Reading a nanobody interface with a stress-response A/B barrel protein

The starting design was a 122-residue nanobody that sat across a helical stretch and the adjoining strand of its target, a stress-response A/B barrel domain-containing protein. All structures and binding effects here are model predictions, so experiments might disagree.

Target sequence: MFLHVVMLQLSDAADARFHGRVQAYCQRILAECDGVAGYAFRQNAASRSDGLTHAVVAAFADSPAHDRYQVSAAHQEMKAYMAGFIERLVVFDGEIPTFA

Starting nanobody: QVQLVESGGGVVQPGRSLRLSCAASGFNFITYIMGWYRQAPGKQRELVASIDVPYNITNYADSVKGRFTISRDNSKNTMYLQMNSLKPEDTAVYYCATWALLPGSRVITLHWGQGTQVTVSS

The two are predicted to dock like this:
Amino acid sequence: MFLHVVMLQLSDAADARFHGRVQAYCQRILAECDGVAGYAFRQNAASRSDGLTHAVVAAFADSPAHDRYQVSAAHQEMKAYMAGFIERLVVFDGEIPTFA
Amino acid sequence: QVQLVESGGGVVQPGRSLRLSCAASGFNFITYIMGWYRQAPGKQRELVASIDVPYNITNYADSVKGRFTISRDNSKNTMYLQMNSLKPEDTAVYYCATWALLPGSRVITLHWGQGTQVTVSS
């Protein structure tokens, strides 16, 4: 399984409309991209967050599925939309075992 | 800090063209996304066009598709927005933006230019 985590700091401009649109994009990705086991956008619940307020958390069947997602229309539109609301981000990409 | 300087704005008649430039200055940095945004008086800033740099994939707002073209020149660290068939509703301050990794940084950050005015009127 290939894990893709994007931890990000949202600006104060991100309102209810932004969150609604991002959730719609998450659903498009789940519907349109093959090999996506999970895809979610969530608030960071940790107090030790370094100001990274939210995360995209995604699991792919394999690295090629993640590559196809990266160039997909749904992801590219989502990334273009979100970019103006994200002040900074860091990414984890890696293979992981299936959890028991 | 990264400095982004927009240029090429001005006053033009409807149906004419303008070419905006966004020159990056400061230390060398790695760019992941480049984009143009615009803000008309009394409106929120909106995406116009963007480039995902690693994949060289462009995105456009529906209102500008077929009329505007985003491009970049790697040798000059410059992004362009070719604006054809300009309409009065394209009147706005245009901002360039980039998501970049600065030298010595471990995080990707968003940087904005100061803006350039585009006015389309008879």

Numbering is sequential along each chain, with no antibody scheme applied. On the helical side, the binder's Tyr55 and Ile57 covered target Val71, while binder Asp52 hydrogen-bonded to target Gln76 and formed a salt bridge with Lys79. Framework residues Tyr37, Leu47 and Trp112 gathered around target Ala80 and Gly84. In CDR3, Ile108 and Leu110 paired backbone to backbone with the target strand at Leu89 and Glu87. This was the first baseline.

1. Carrying tryptophan 99 to histidine, the complex appeared far less stable in the model than the baseline. The CDR3 tryptophan had rested against target Ala83, Ile86 and Leu89 and hydrogen-bonded to the Ala83 backbone. The variant had no reliable placement, perhaps because the smaller, more polar ring left that hydrophobic patch underfilled.

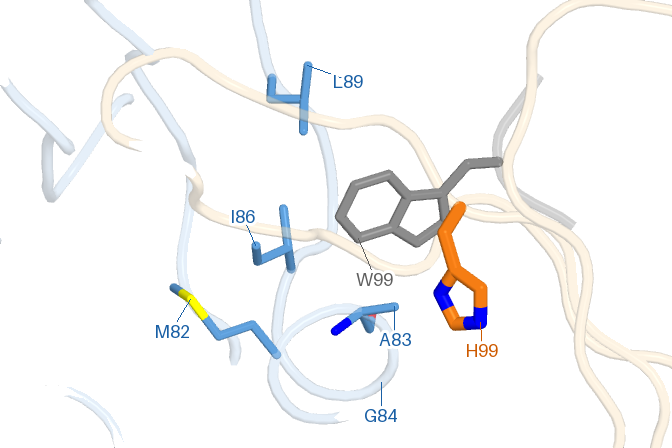
Tryptophan 99 to histidine, overlaid on the earlier pose, with the old side chain gray, the new one orange and target residues including Ala83, Ile86 and Leu89 blue. Only one of the repeated predictions is pictured each time, with dashes for its possible hydrogen bonds; a bond that most other predictions lack is treated as absent in the text.

2. Isoleucine 57 to leucine plus asparagine 59 to tyrosine was predicted to be strongly affinity-reducing. In CDR2, Ile57 had touched target Val71 and Gln76, and Asn59 had touched target Ala80. A bulky tyrosine may have crowded the helix, but the geometry was uncertain and this design could not separate the swaps.

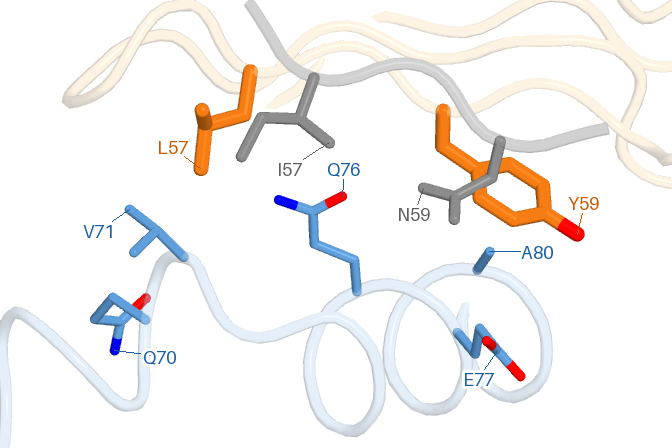
Isoleucine 57 to leucine and asparagine 59 to tyrosine near target Val71, Gln76 and Ala80.

3. Aspartate 52 to tyrosine with asparagine 59 to isoleucine greatly weakened predicted affinity. No dependable complex emerged. The pair removed the charge facing target Lys79 and put a branched hydrophobe where asparagine had met target Ala80, and either could have mattered.

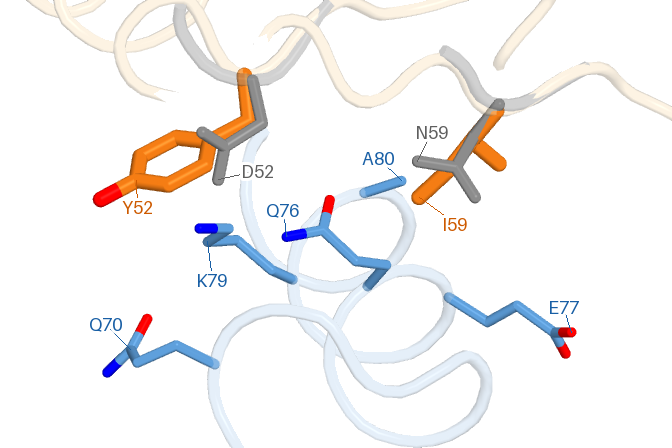
Aspartate 52 to tyrosine and asparagine 59 to isoleucine, overlaid on the earlier pose near target Gln76, Lys79 and Ala80.

4. With isoleucine 33 to lysine in place, computed binding fell sharply. The CDR1 isoleucine had leaned on target Lys79. Repulsion between like charges is a plausible cause, although the variant could not be positioned well enough to check.

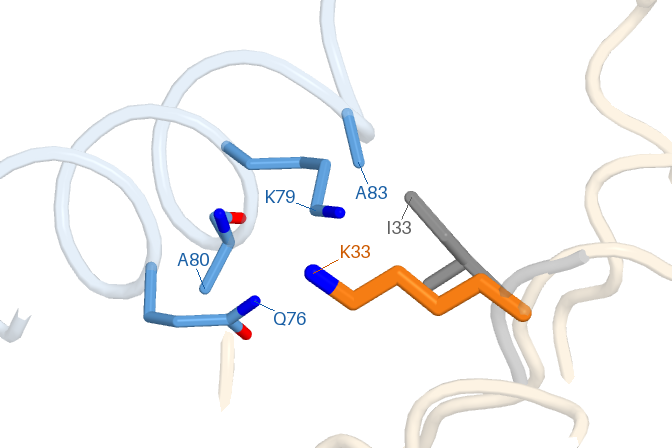
Isoleucine 33 to lysine, overlaid on the earlier pose near target Lys79 and Ala83.

5. If tested, isoleucine 33 to leucine would be expected to come out ahead of the baseline. Leucine kept the position hydrophobic and moved the branch away from the backbone. It only grazed target Lys79 and Ala83, so the contacts did not explain the gain. This became the baseline.

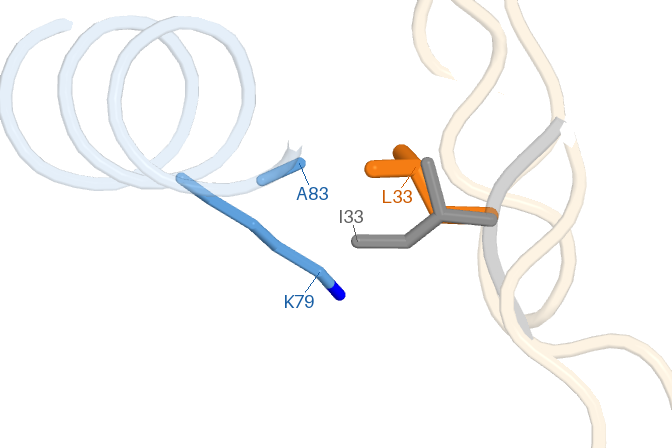
Isoleucine 33 to leucine beside target Lys79 and Ala83.

6. Carrying tyrosine 32 to phenylalanine, the modelled complex appeared less stable than the baseline. This CDR1 tyrosine had made no lasting target contact, and without its hydroxyl the ring merely brushed target Lys79. The contacts offered no clear reason for the loss, and the swap was dropped.

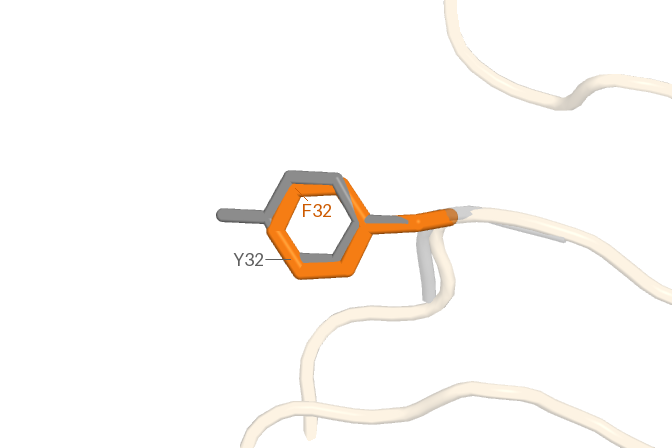
Tyrosine 32 to phenylalanine, with no target residue close enough to draw.

7. Tryptophan 99 to histidine, now alongside Leu33, was again predicted to be strongly affinity-reducing. Tryptophan had still been covering target Ala83, Ile86 and Leu89, and without it the nanobody found no convincing position. Leu33 apparently could not compensate.

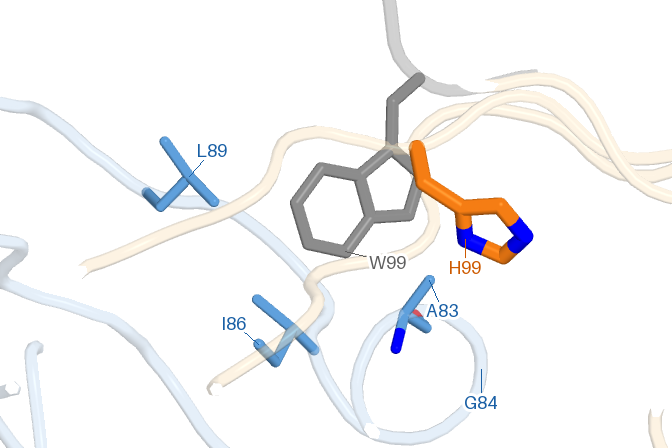
Tryptophan 99 to histidine, overlaid on the earlier pose near target Ala83, Ile86 and Leu89.

8. Tyrosine 32 to phenylalanine together with leucine 102 to proline improved predicted affinity. Binder Phe32 now settled against target Lys79, Ala83, Ile86 and Leu89, with a backbone hydrogen bond to Lys79, and binder Leu33 sat more firmly on target Lys79 and Ala83. Binder Trp99 gave up packing against target Ile86 and Leu89, and its hydrogen bond moved from the Ala83 backbone to that of Ile86. Pro102 made no lasting target contact, yet it was the only difference from design 6, so it may have reshaped CDR3 and let the phenyl ring in. Both swaps entered the baseline.

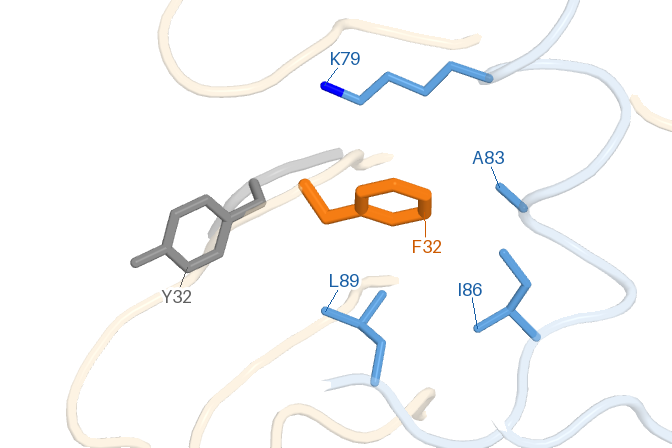
Tyrosine 32 to phenylalanine among target Lys79, Ala83, Ile86 and Leu89.

9. With tyrosine 55 to tryptophan in place, predicted binding dropped steeply. The CDR2 tyrosine had lain against target Gln70 and Val71. The larger indole may not have fitted there, though the resulting structure was too uncertain to say.

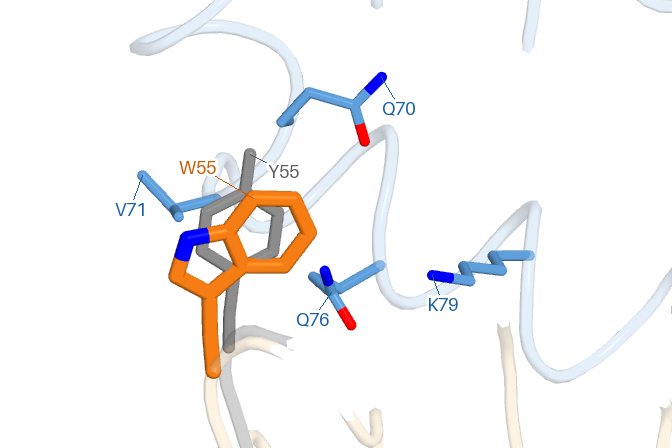
Tyrosine 55 to tryptophan near target Gln70 and Val71.

10. Aspartate 52 to glutamate plus tryptophan 99 to tyrosine would be expected to test far behind the baseline. Glu52 kept the salt bridge to target Lys79 but lost the hydrogen bond to Gln76. Tyr99 contacted target Ala83, Ile86 and Leu89, with hydrogen bonds to the Ala83 and Ile86 backbones. The longer acid may have spoiled the polar geometry, but neither swap could be blamed alone.

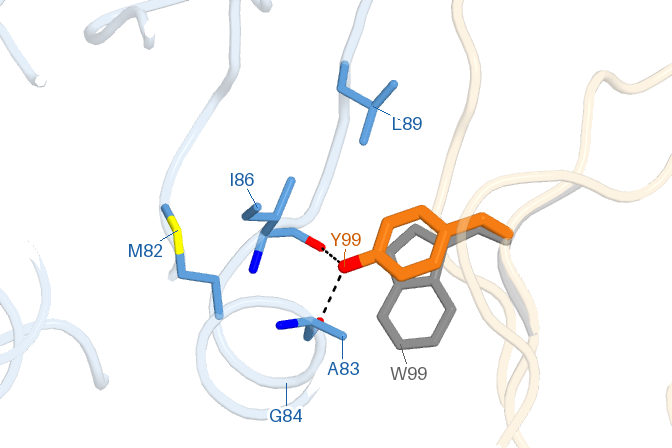
Tryptophan 99 to tyrosine near target Ala83, Ile86 and Leu89.

11. With phenylalanine 32 changed back to tyrosine, the modelled complex appeared far less stable. The residue kept its contacts with target Lys79 and Leu89 but lost Ala83 and Ile86. With Pro102 present, the ring faced a hydrophobic patch where a hydroxyl was probably costly to bury, so Phe32 stayed.

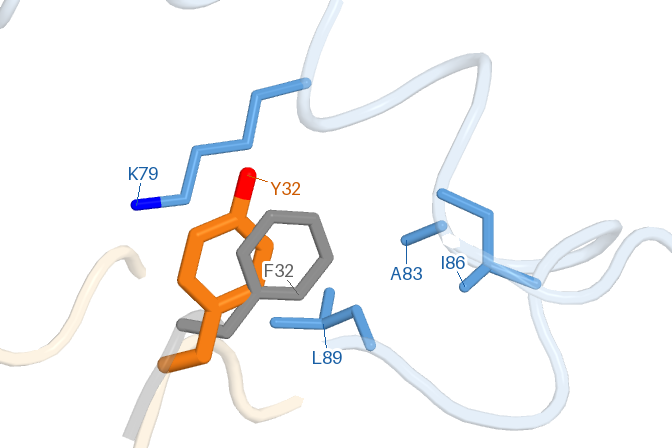
Phenylalanine 32 to tyrosine among target Lys79, Ala83, Ile86 and Leu89.

12. Tryptophan 99 to histidine, this time on the baseline containing Phe32 and Pro102, was predicted to be affinity-enhancing. Histidine kept the contact with target Ala83 and the hydrogen bond to the Ile86 backbone, and also reached Leu89. Binder Leu110 gained packing against target Gly84 and Ile86. Unlike in designs 1 and 7, Phe32 now covered the hydrophobic patch, which may explain why a smaller neighbour suited it. His99 was carried forward.

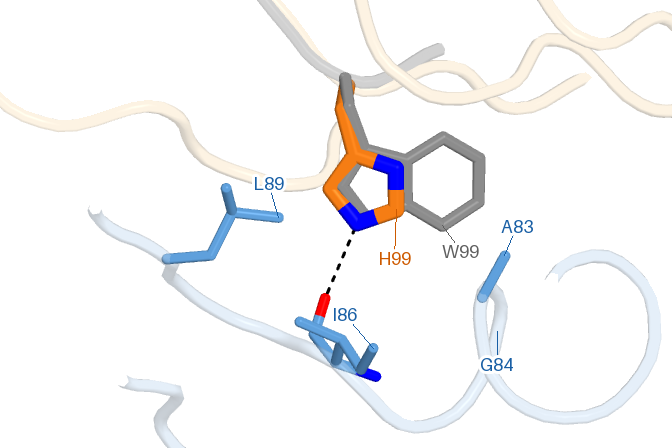
Tryptophan 99 to histidine beside target Ala83, Gly84, Ile86 and Leu89.

13. Tyrosine 55 to asparagine weakened predicted affinity. The short amide no longer held target Gln70 or Val71, and binder Phe32 lost its grip on target Lys79 and Ala83. The tyrosine may therefore have helped seat CDR1 as well as its own loop.

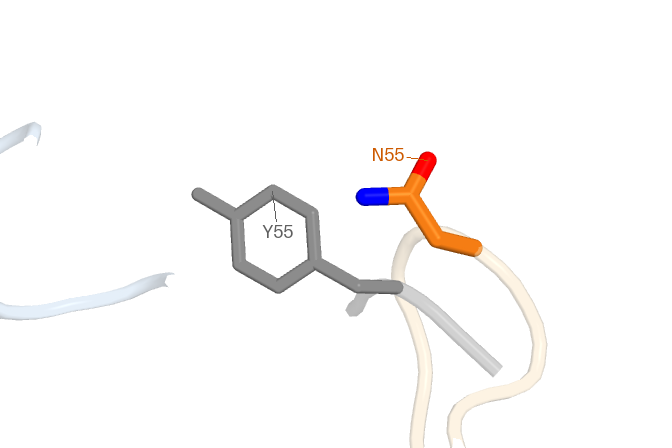
Tyrosine 55 to asparagine, with the old binder overlaid on the new pose and no target residue close enough to draw.

14. With leucine 110 to tyrosine in place, computed binding fell a long way. This CDR3 position kept its backbone pairing with target Glu87 but traded contact with Ile86 for Ala83. Meanwhile, binder Phe32 came away from target Ala83, Ile86 and Leu89, suggesting that the larger ring displaced it.

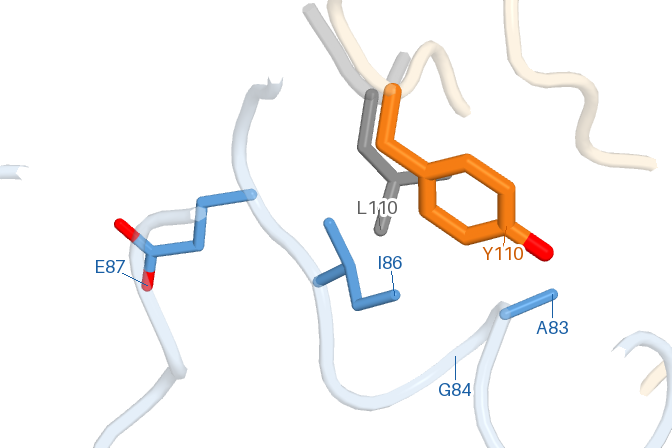
Leucine 110 to tyrosine near target Ala83, Gly84, Ile86 and Glu87.

15. Phenylalanine 32 to valine plus tyrosine 55 to lysine would be expected to trail the baseline by a wide margin. Val32 had no stable target contact, and Lys55 reached target Val71 but not Gln70. Binder Leu33 and Asp52 also lost some packing, although His99 gained target Ile86. Losing either aromatic ring could have contributed.

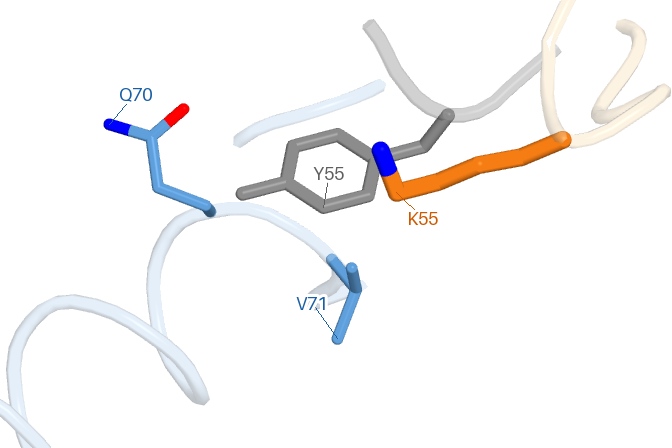
Tyrosine 55 to lysine beside target Gln70 and Val71.

16. Carrying isoleucine 57 to leucine alone, the modelled complex appeared about as stable as the baseline. Both isomers rested on target Val71 and Gln76, and Ile57 was retained. This pointed toward Tyr59 as the problem in design 2, though the baseline had changed since.

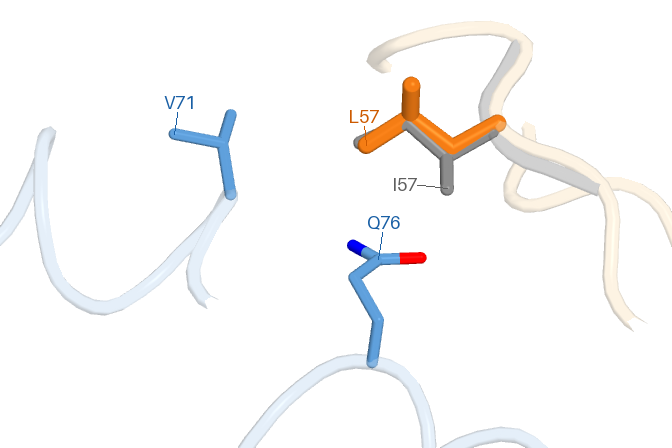
Isoleucine 57 to leucine beside target Val71 and Gln76.

Design 12 was the best overall, with a confidently modelled interface and far better predicted binding than the start. It combined tyrosine 32 to phenylalanine, isoleucine 33 to leucine, tryptophan 99 to histidine and leucine 102 to proline.

Final nanobody: QVQLVESGGGVVQPGRSLRLSCAASGFNFITFLMGWYRQAPGKQRELVASIDVPYNITNYADSVKGRFTISRDNSKNTMYLQMNSLKPEDTAVYYCATHALPPGSRVITLHWGQGTQVTVSS

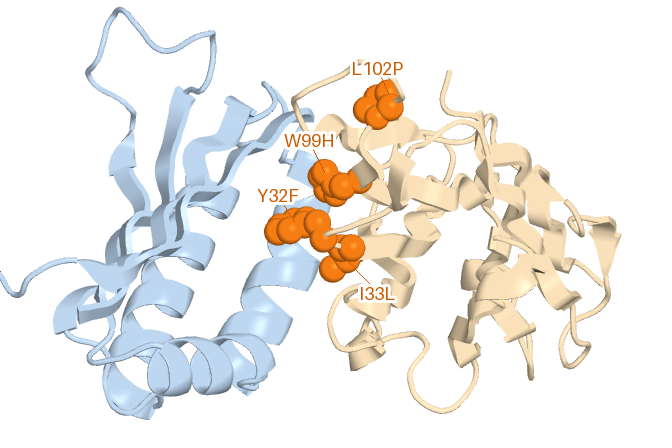
The final complex, with the target pale blue, the binder pale orange and side chains that differ from the start as orange spheres.

The predictions favor a binder that covers the target's Ala83, Ile86 and Leu89 patch without crowding it. The best arrangement used binder Phe32 with Pro102, flanked by His99 and Leu110. These choices depended on each other: phenylalanine helped only with the proline, and histidine only once both were present. Along the target helix, the predictions favor binder Leu33 and Asp52 by target Lys79, Tyr55 by target Gln70 and Val71, and either isoleucine or leucine at binder position 57. The best design also kept CDR3's backbone pairing with the target strand and binder Tyr37's hydrogen bond to target Gly84.

On the binder, the predictions argue against lysine at 33, tryptophan or asparagine at 55, tyrosine at 110, and tyrosine at 32 once Pro102 is present. Replacing Asp52 or Asn59 also looks risky, though those positions were only changed alongside other swaps.